Mutating a minibinder against a precorrin-2 dehydrogenase family protein

The target is a precorrin-2 dehydrogenase/sirohydrochlorin ferrochelatase family protein from Thiomicrorhabdus chilensis.

Target sequence: MEHLPILVNLKGKHCLVVGGGEEAANKADLLIRAGAILTVIAPHMSEAMRKHLSAGHIVWDIEQFSAEAMSHVPRPCFVVSVAENASINRAVARYCQQHHILVSLLGEREQSNFLFFNED

Starting binder sequence: MDSFKGRDSKEYLPRIAKRIKNLTNLEIAAEALEIYEEALEEAKDLPEEYRSILRGIIDELKKRLASR

Modelled complex:
Amino acid sequence: MEHLPILVNLKGKHCLVVGGGEEAANKADLLIRAGAILTVIAPHMSEAMRKHLSAGHIVWDIEQFSAEAMSHVPRPCFVVSVAENASINRAVARYCQQHHILVSLLGEREQSNFLFFNED
Amino acid sequence: MDSFKGRDSKEYLPRIAKRIKNLTNLEIAAEALEIYEEALEEAKDLPEEYRSILRGIIDELKKRLASR
Repeated sequence: MEHLPILVNLKGKHCLVVGGGEEAANKADLLIRAGAILTVIAPHMSEAMRKHLSAGHIVWDIEQFSAEAMSHVPRPCFVVSVAENASINRAVARYCQQHHILVSLLGEREQSNFLFFNED
Repeated sequence: MDSFKGRDSKEYLPRIAKRIKNLTNLEIAAEALEIYEEALEEAKDLPEEYRSILRGIIDELKKRLASR
């Protein structure tokens, strides 16, 4: 199976990050630099993610991901899940499949629709 | 960032306030309050519109914690 490399301009596009840890903050940084309007769903945030909040680059949705939580979030074009809990990653993947949303799941290359450059 | 102004407080601030009112885990609410208070202090050089959003969220968190 081959991957198609692309360059994406996310200016004005809504994206979602699930997770608040250091790796979530790294993915958030990439999306912010690409111009995304970013929502982060997480019950806790690392120092790095808090920097994004302080700088005005994210909207923080204070809680664990659930399909119900998505009723209050504008439809994202991309979702990135870096949740450490496998059941959360599965819930995100199922939601994105049902709603035809492109998803990247950390550590789940086979279930991801896209990967970040230099991501193994 | 101009994008947060366009998307902005009219749409998602009320949504965040509603979620705060429904938070059942008050430890998460208390931690979030500390994070937002720090964020407001660090955002002193950002537009007043954003700072006003942060203050609104802080107020809702305080109300939620006071109602326990």

Every structure and outcome here is a computed view of the interface, and none comes from a laboratory measurement.

Variant 1. What happens when the starting binder receives p.Phe4Leu and p.Arg19Tyr? Phe4 grazes the target's Gly56, while Arg19 forms salt bridges with target Asp61 and Glu63 and touches Ala69.

Prediction: The pair is expected to hurt badly, leaving no reliable binding arrangement. Either mutation could be responsible, and the starting design remains the running best.

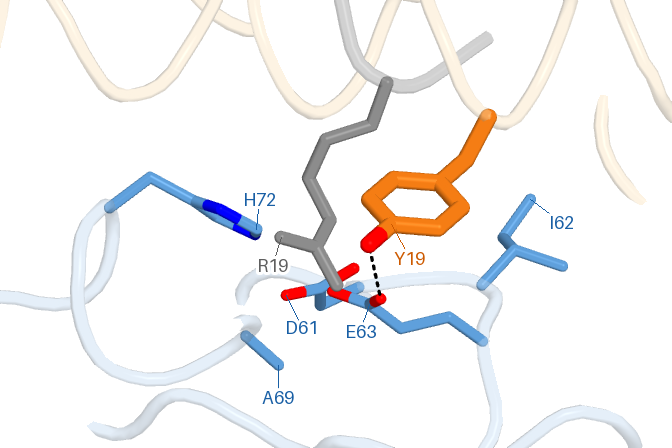
Close-up of p.Arg19Tyr near target Asp61, Glu63 and Ala69, with the old side chain gray, the new one orange and target residues blue. These views use one predicted model apiece and draw its polar contacts as dashes; the text follows the consensus of the predictions, so the two can differ.

Variant 2. How does p.Phe4Trp fare alone? It replaces the binder loop residue that grazes target Gly56.

Prediction: This mutation is expected to help, and it joins the running best. Trp4 hydrogen bonds to the backbone of target Gly56. Tryptophan has a ring NH that phenylalanine lacks, which may turn a glancing contact into an anchor.

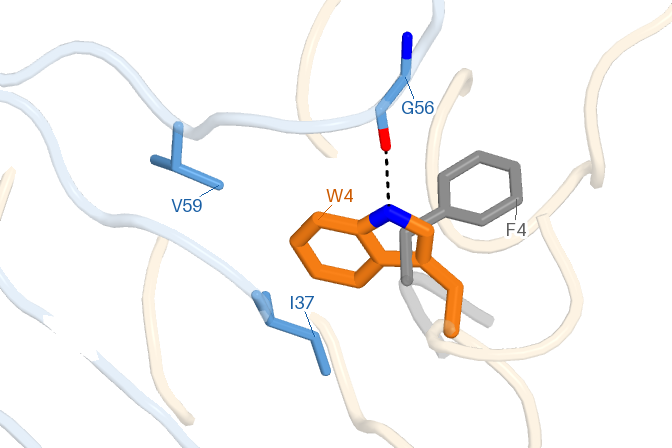
The p.Phe4Trp site with target Ile37, Gly56 and Val59.

Variant 3. What does p.Tyr12His do in the binder's first helix, where Tyr12 rests against target Val59?

Prediction: It is predicted to be severely damaging and is dropped. His12 still touches target Val59 and also reaches Pro74, so the contacts do not explain the loss. Possibly the smaller, more polar ring covers this hydrophobic spot less well.

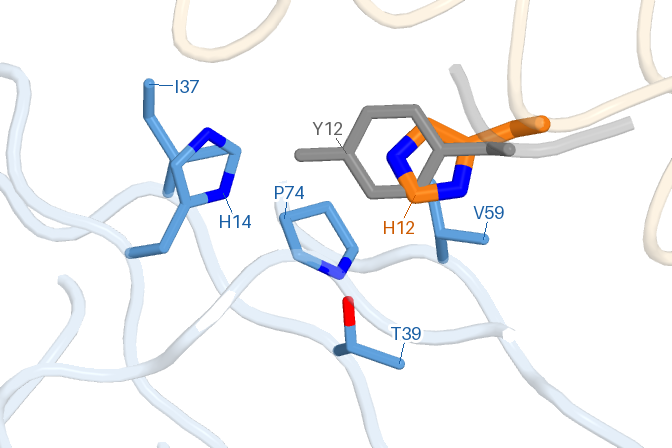
The p.Tyr12His site with target Val59 and Pro74.

Variant 4. What follows from p.Leu46Trp? Leu46 lies in a binder loop and touches target Ala55.

Prediction: Tryptophan is expected to hurt greatly and is not kept. The binder has no dependable placement, perhaps because the large, rigid ring cannot fit where leucine meets the target's helix.

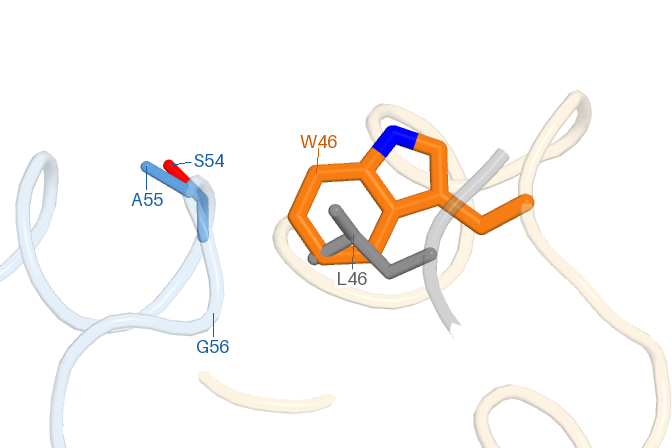
The p.Leu46Trp site with target Ser54, Ala55 and Gly56.

Variant 5. What is the effect of p.Arg7Ile, at a binder loop position that leans on target Ile37?

Prediction: The swap is predicted to be tolerated, with no real gain, so Arg7 stays. Ile7 keeps the contact with target Ile37, and binder Trp4 now touches target His57 and Ile58. The positive charge appears dispensable here.

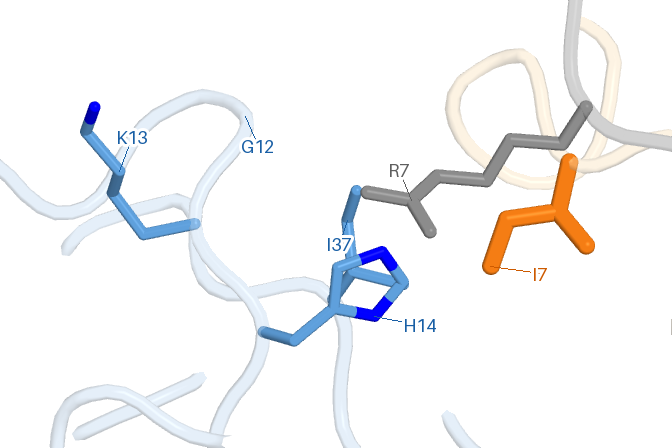
The p.Arg7Ile site with target His14 and Ile37.

Variant 6. How do p.Tyr36Glu and p.Tyr50Leu fare together? Tyr36, in the binder's second helix, lies against target Leu53, Trp60 and Ile62 and hydrogen bonds to the Trp60 backbone. Tyr50, in the third, touches target Gly56 and bonds to the backbone of Leu53 and Ile58.

Prediction: Heavy damage is predicted, with no credible complex, and both are discarded. Glutamate would put a charge on a hydrophobic patch and leucine has no hydroxyl for hydrogen bonding, so either could contribute.

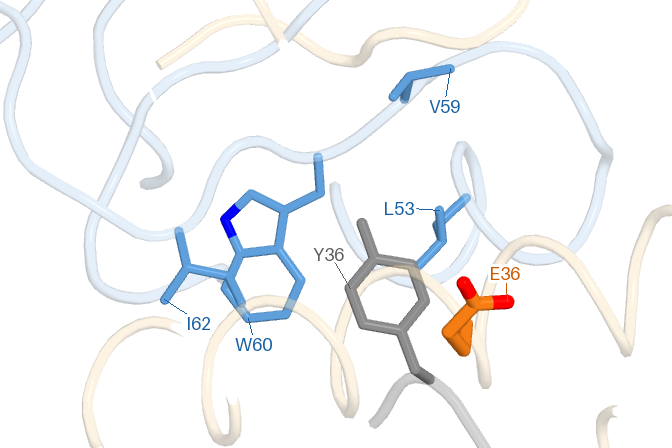
The p.Tyr36Glu variant laid onto the earlier design's pose, with target Leu53, Trp60 and Ile62.

Variant 7. What comes of combining p.Glu11Leu, p.Arg19Trp, p.Tyr36Pro and p.Tyr50Asp? Binder Glu11 brushes target Pro74, Arg19 pairs with target Asp61 and Glu63, and the tyrosines hold the target surface around Leu53.

Prediction: The set is expected to hurt severely and is rejected. No trustworthy arrangement emerges. Proline could disrupt the binder's second helix, but the blame cannot be assigned to one mutation.

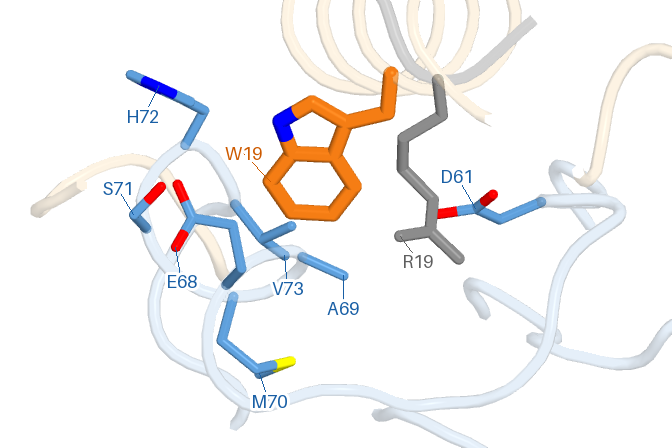
The p.Arg19Trp variant laid onto the earlier design's pose, with target Asp61, Ala69 and His72.

Variant 8. What about p.Arg19Ile with p.Lys63Ala? Arg19 makes the salt bridges to target Asp61 and Glu63, while Lys63, in the binder's third helix, has no lasting target contact.

Prediction: This pair is predicted to be advantageous and becomes part of the running best. Ile19 nestles against target Asp61, Ile62, Glu63 and His72, and binder Arg15 gains hydrogen bonds to target Thr39 and the His72 backbone. Ala63 stays off the interface. A compact side chain at 19 may fit well and leave room for Arg15, although neither mutation is tested alone.

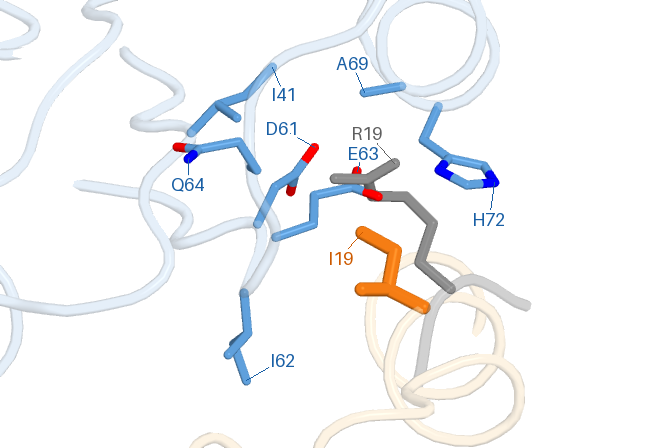
The p.Arg19Ile site with target Asp61, Ile62, Glu63 and His72.

Variant 9. How does the binder respond to p.Lys18Arg, p.Leu23Phe, p.Glu38Tyr and p.Glu42Leu? Lys18 skims target His72 and Leu23 touches target Ile62. Glu38 sits near the similarly charged target Glu47, and Glu42 hydrogen bonds to target Ser54.

Prediction: Together they are predicted to be highly damaging, and none is retained. The binder's position becomes uncertain. Any relief of charge repulsion may be outweighed by losing the Ser54 bond or by crowding from larger residues.

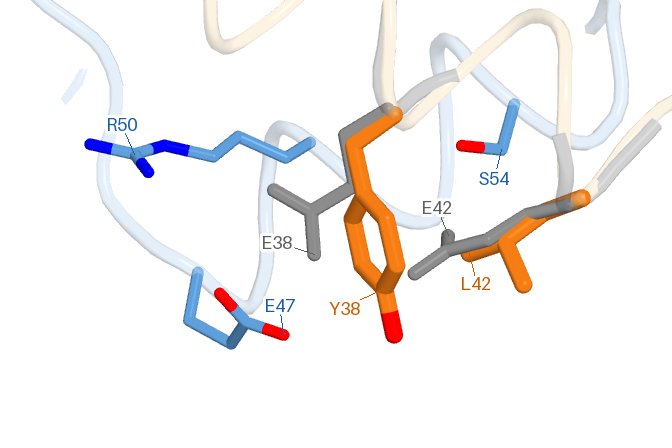
The p.Glu42Leu and p.Glu38Tyr sites with target Glu47, Arg50 and Ser54.

Variant 10. What does p.Arg15Met change? From the binder's first helix, Arg15 forms a salt bridge with target Asp61, hydrogen bonds to Thr39 and the His72 backbone, and rests on His72.

Prediction: Methionine is expected to hurt a great deal, so Arg15 stays. Met15 touches target Val59, Asp61 and His72, with a backbone-to-backbone bond to His72, but the salt bridge and Thr39 bond vanish. Binder Ile19 also loses target Ile62, Glu63 and His72. Arginine's charged tip probably holds this part of the helix in place.

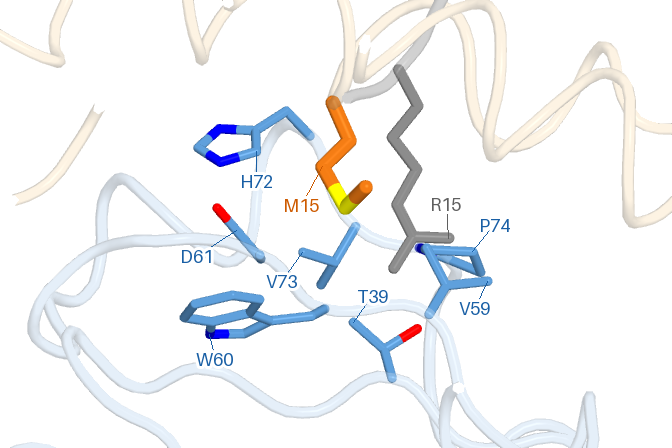
The p.Arg15Met site with target Thr39, Val59, Asp61 and His72.

Variant 11. What results from p.Tyr36Val alone? Binder Tyr36 currently covers target Leu53, Trp60 and Ile62.

Prediction: The mutation is predicted to be very damaging and is set aside. No convincing complex forms. Valine is hydrophobic, but probably too short to span the patch, and its branching suits helices poorly.

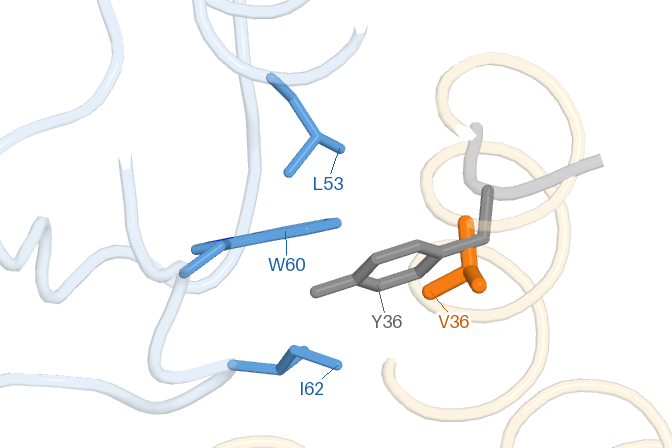
The p.Tyr36Val variant laid onto the earlier design's pose, with target Leu53, Trp60 and Ile62.

Variant 12. How does p.Tyr36Met fare against the same target residues, Leu53, Trp60 and Ile62?

Prediction: This too is expected to hurt badly, with no settled binding arrangement, and Tyr36 remains. Since a longer hydrophobic chain does not suffice either, the patch seems to need tyrosine's broad ring, and perhaps its hydroxyl.

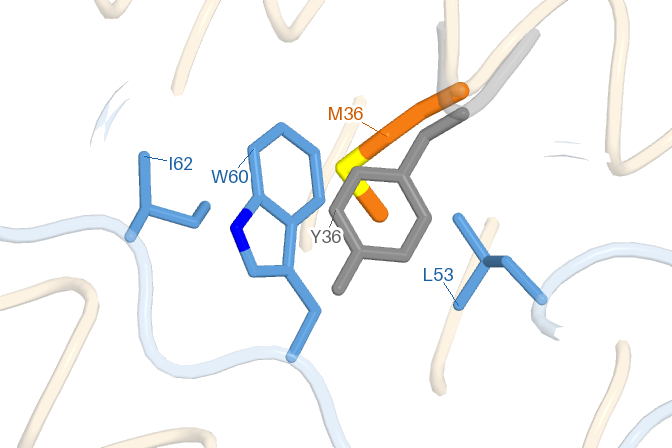
The p.Tyr36Met variant laid onto the earlier design's pose, with target Leu53, Trp60 and Ile62.

Variant 13. What happens with p.Arg7Lys, p.Glu31Lys, p.Ile35Leu and p.Leu61Phe? Binder Arg7 now bonds to the target's Gly56 backbone and touches His57. Glu31 hydrogen bonds to target His44 and forms a salt bridge with Arg50. Ile35 lies against target Arg50 and Trp60, and Leu61 grazes target Ile62.

Prediction: Severe damage is predicted, and the set is dropped. The binder finds no reliable position. Placing lysine at 31 beside the target's positive Arg50 is a plausible cause, though it is not isolated.

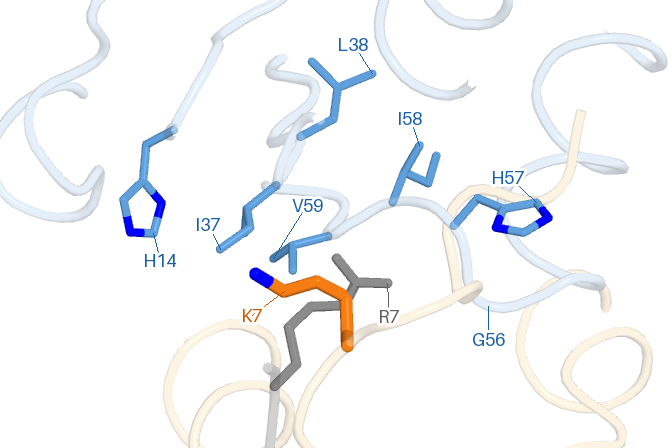
The p.Arg7Lys variant laid onto the earlier design's pose, with target Ile37, Gly56 and His57.

Variant 14. What does p.Arg7Ile do now that the binder carries Ile19 and Ala63? Here Arg7 engages the target's Gly56 backbone and His57.

Prediction: This time it is expected to help, and it enters the running best. Ile7 touches target Val59, binder Trp4 regains its bond to target Gly56, and binder Lys5 bonds to target His57. Binder Arg15 loses target Thr39, and binder Tyr36 loses target Ile62. Arginine may have been competing with Trp4 for Gly56 in this background, which would explain why the same swap made little difference earlier.

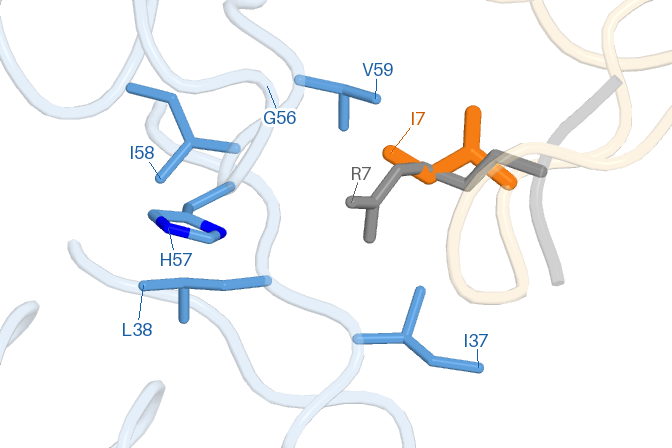
The p.Arg7Ile site with target Ile37, Gly56, His57 and Val59.

Variant 15. How do p.Glu31Ile and p.Ile35Lys fare in the binder's second helix? Glu31 bonds to target His44 and Arg50, and Ile35 touches target Arg50 and Trp60.

Prediction: The pair is predicted to be strongly damaging and is not carried forward. No dependable complex results. Removing an acid and adding a base next to target Arg50 probably turns attraction into repulsion.

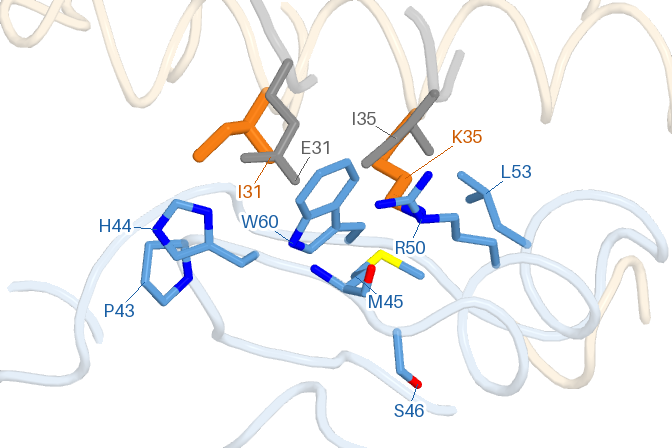
The p.Ile35Lys and p.Glu31Ile variant laid onto the earlier design's pose, with target His44, Arg50 and Trp60.

Variant 16. What follows from p.Trp4Tyr with p.Ile19Arg? Binder Trp4 touches target Gly56 and bonds to its backbone, while Ile19 meets target Asp61, Ile62, Glu63 and His72.

Prediction: These are expected to hurt, though not drastically, and the running best stands. Tyr4 touches target Gly56 without the hydrogen bond. Arg19 restores salt bridges to target Asp61 and Glu63, but binder Arg15 loses its own to Asp61. Binder Tyr36 gains a bond to the target's Trp60 backbone. The lost Gly56 bond or competition between the arginines could explain the decline.

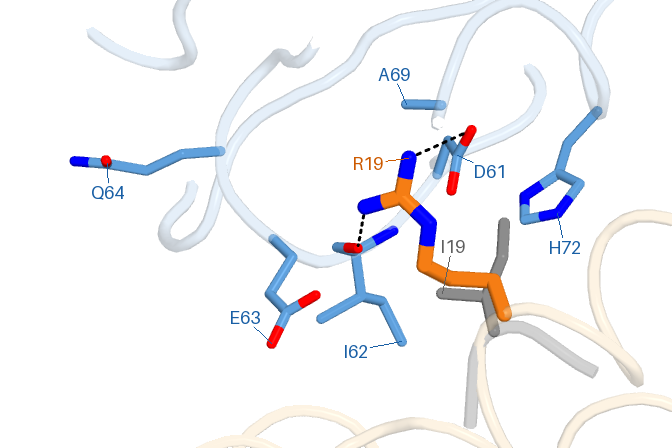
The p.Ile19Arg site with target Asp61, Ile62, Glu63 and His72.

Variant 17. What is the effect of p.Asp59Ser? Asp59, in the binder's third helix, makes no persistent target contact.

Prediction: It is predicted to be tolerated, and the running best is unchanged. Ser59 also stays clear of the target, which likely explains the indifference, although binder Arg15 loses its bond to the target's His72 backbone.

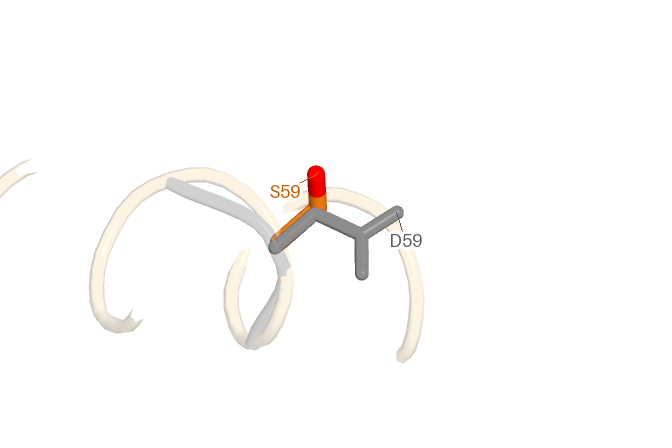
The p.Asp59Ser site, with no target residue close enough to draw.

Variant 18. What comes of p.Asp2Asn, p.Lys10Glu, p.Pro14Glu and p.Ile35Gln? Binder Asp2, Lys10 and Pro14 have no stable target contacts, while Ile35 lies against target Arg50 and Trp60.

Prediction: The combination is predicted to be advantageous and becomes the running best. Gln35 keeps both contacts and adds hydrogen bonds to target Arg50 and the Met45 backbone. Binder Arg15 regains target Thr39, Tyr36 regains target Ile62, and Glu38 meets target Arg50. Lost are binder Glu31's salt bridge to target Arg50, Ile7's contact with target Val59 and a Tyr12 bond to the target's Trp60 backbone. The other new residues stay off the interface. Glutamine's neutral amide may suit this polar edge, but removing proline may also steady the first helix, so the credit stays with the set.

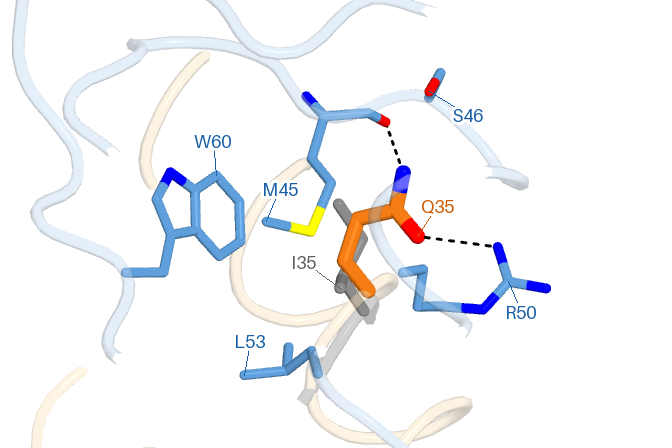
The p.Ile35Gln site with target Met45, Arg50 and Trp60.

Variant 19. What does p.Ile53Met do? Ile53 sits in the binder's third helix without a consistent target contact.

Prediction: Methionine is predicted to be tolerated, without benefit, and is not adopted. Met53 stays away from the target. Binder Ser3 picks up target Ile37, Leu38 and Gly56, while binder Trp4, Lys5 and Arg15 lose hydrogen bonds to target Gly56, His57 and Thr39, respectively. These shifts may roughly cancel.

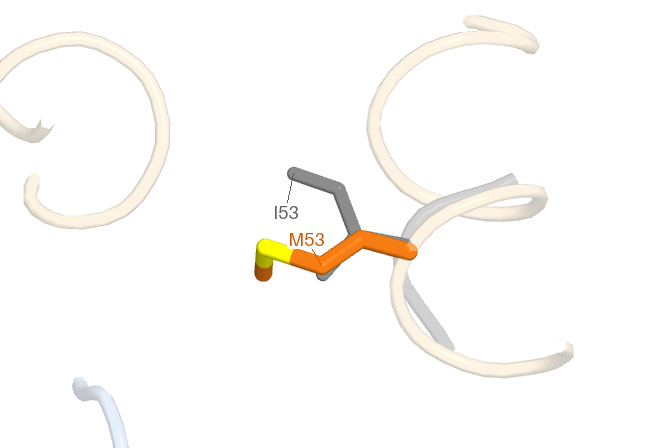
The p.Ile53Met site, with no target residue close enough to draw.

The best design overall is variant 18, which carries p.Asp2Asn, p.Phe4Trp, p.Arg7Ile, p.Lys10Glu, p.Pro14Glu, p.Arg19Ile, p.Ile35Gln and p.Lys63Ala. It is predicted to be far better than the start, with a confidently modelled interface.

Final binder sequence: MNSWKGIDSEEYLERIAKIIKNLTNLEIAAEALEQYEEALEEAKDLPEEYRSILRGIIDELKARLASR

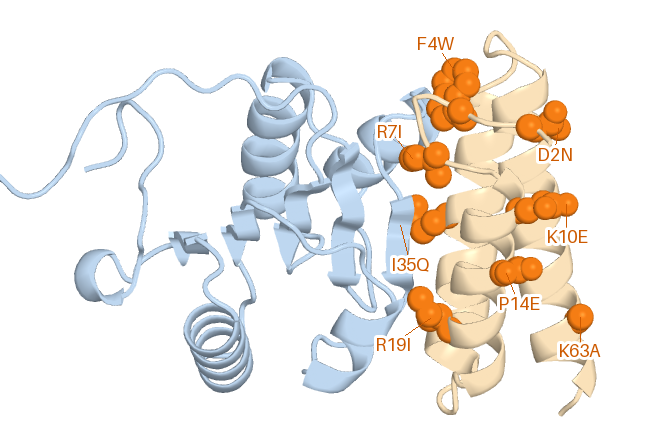
The whole final complex, with the target pale blue, the binder pale orange and side chains that differ from the start as orange spheres.

The predictions favor a binder that covers the target's hydrophobic Leu53, Trp60 and Ile62 with tyrosine at position 36, and target Val59 with tyrosine at 12. They favor arginine at binder position 15 to pair with target Asp61, beside a compact isoleucine at 19, though that isoleucine is never tested alone. In the binder's opening loop they favor tryptophan at 4, bonded to the target's Gly56 backbone, and isoleucine at 7 near target Ile37.

Around target His44, Arg50 and Ser54, the best design uses acidic or neutral polar residues: Glu31, Gln35 and Glu42. Its Leu46 meets target Ala55 and its Tyr50 bonds to the target's Leu53 backbone. Of these positions, only 46 is tested singly.

The clearest things to avoid in the binder are valine or methionine at 36, histidine at 12, methionine at 15 and tryptophan at 46. Lysine facing target Arg50 and aromatic rings at binder position 19 also look unfavorable, but that evidence comes only from combined mutations.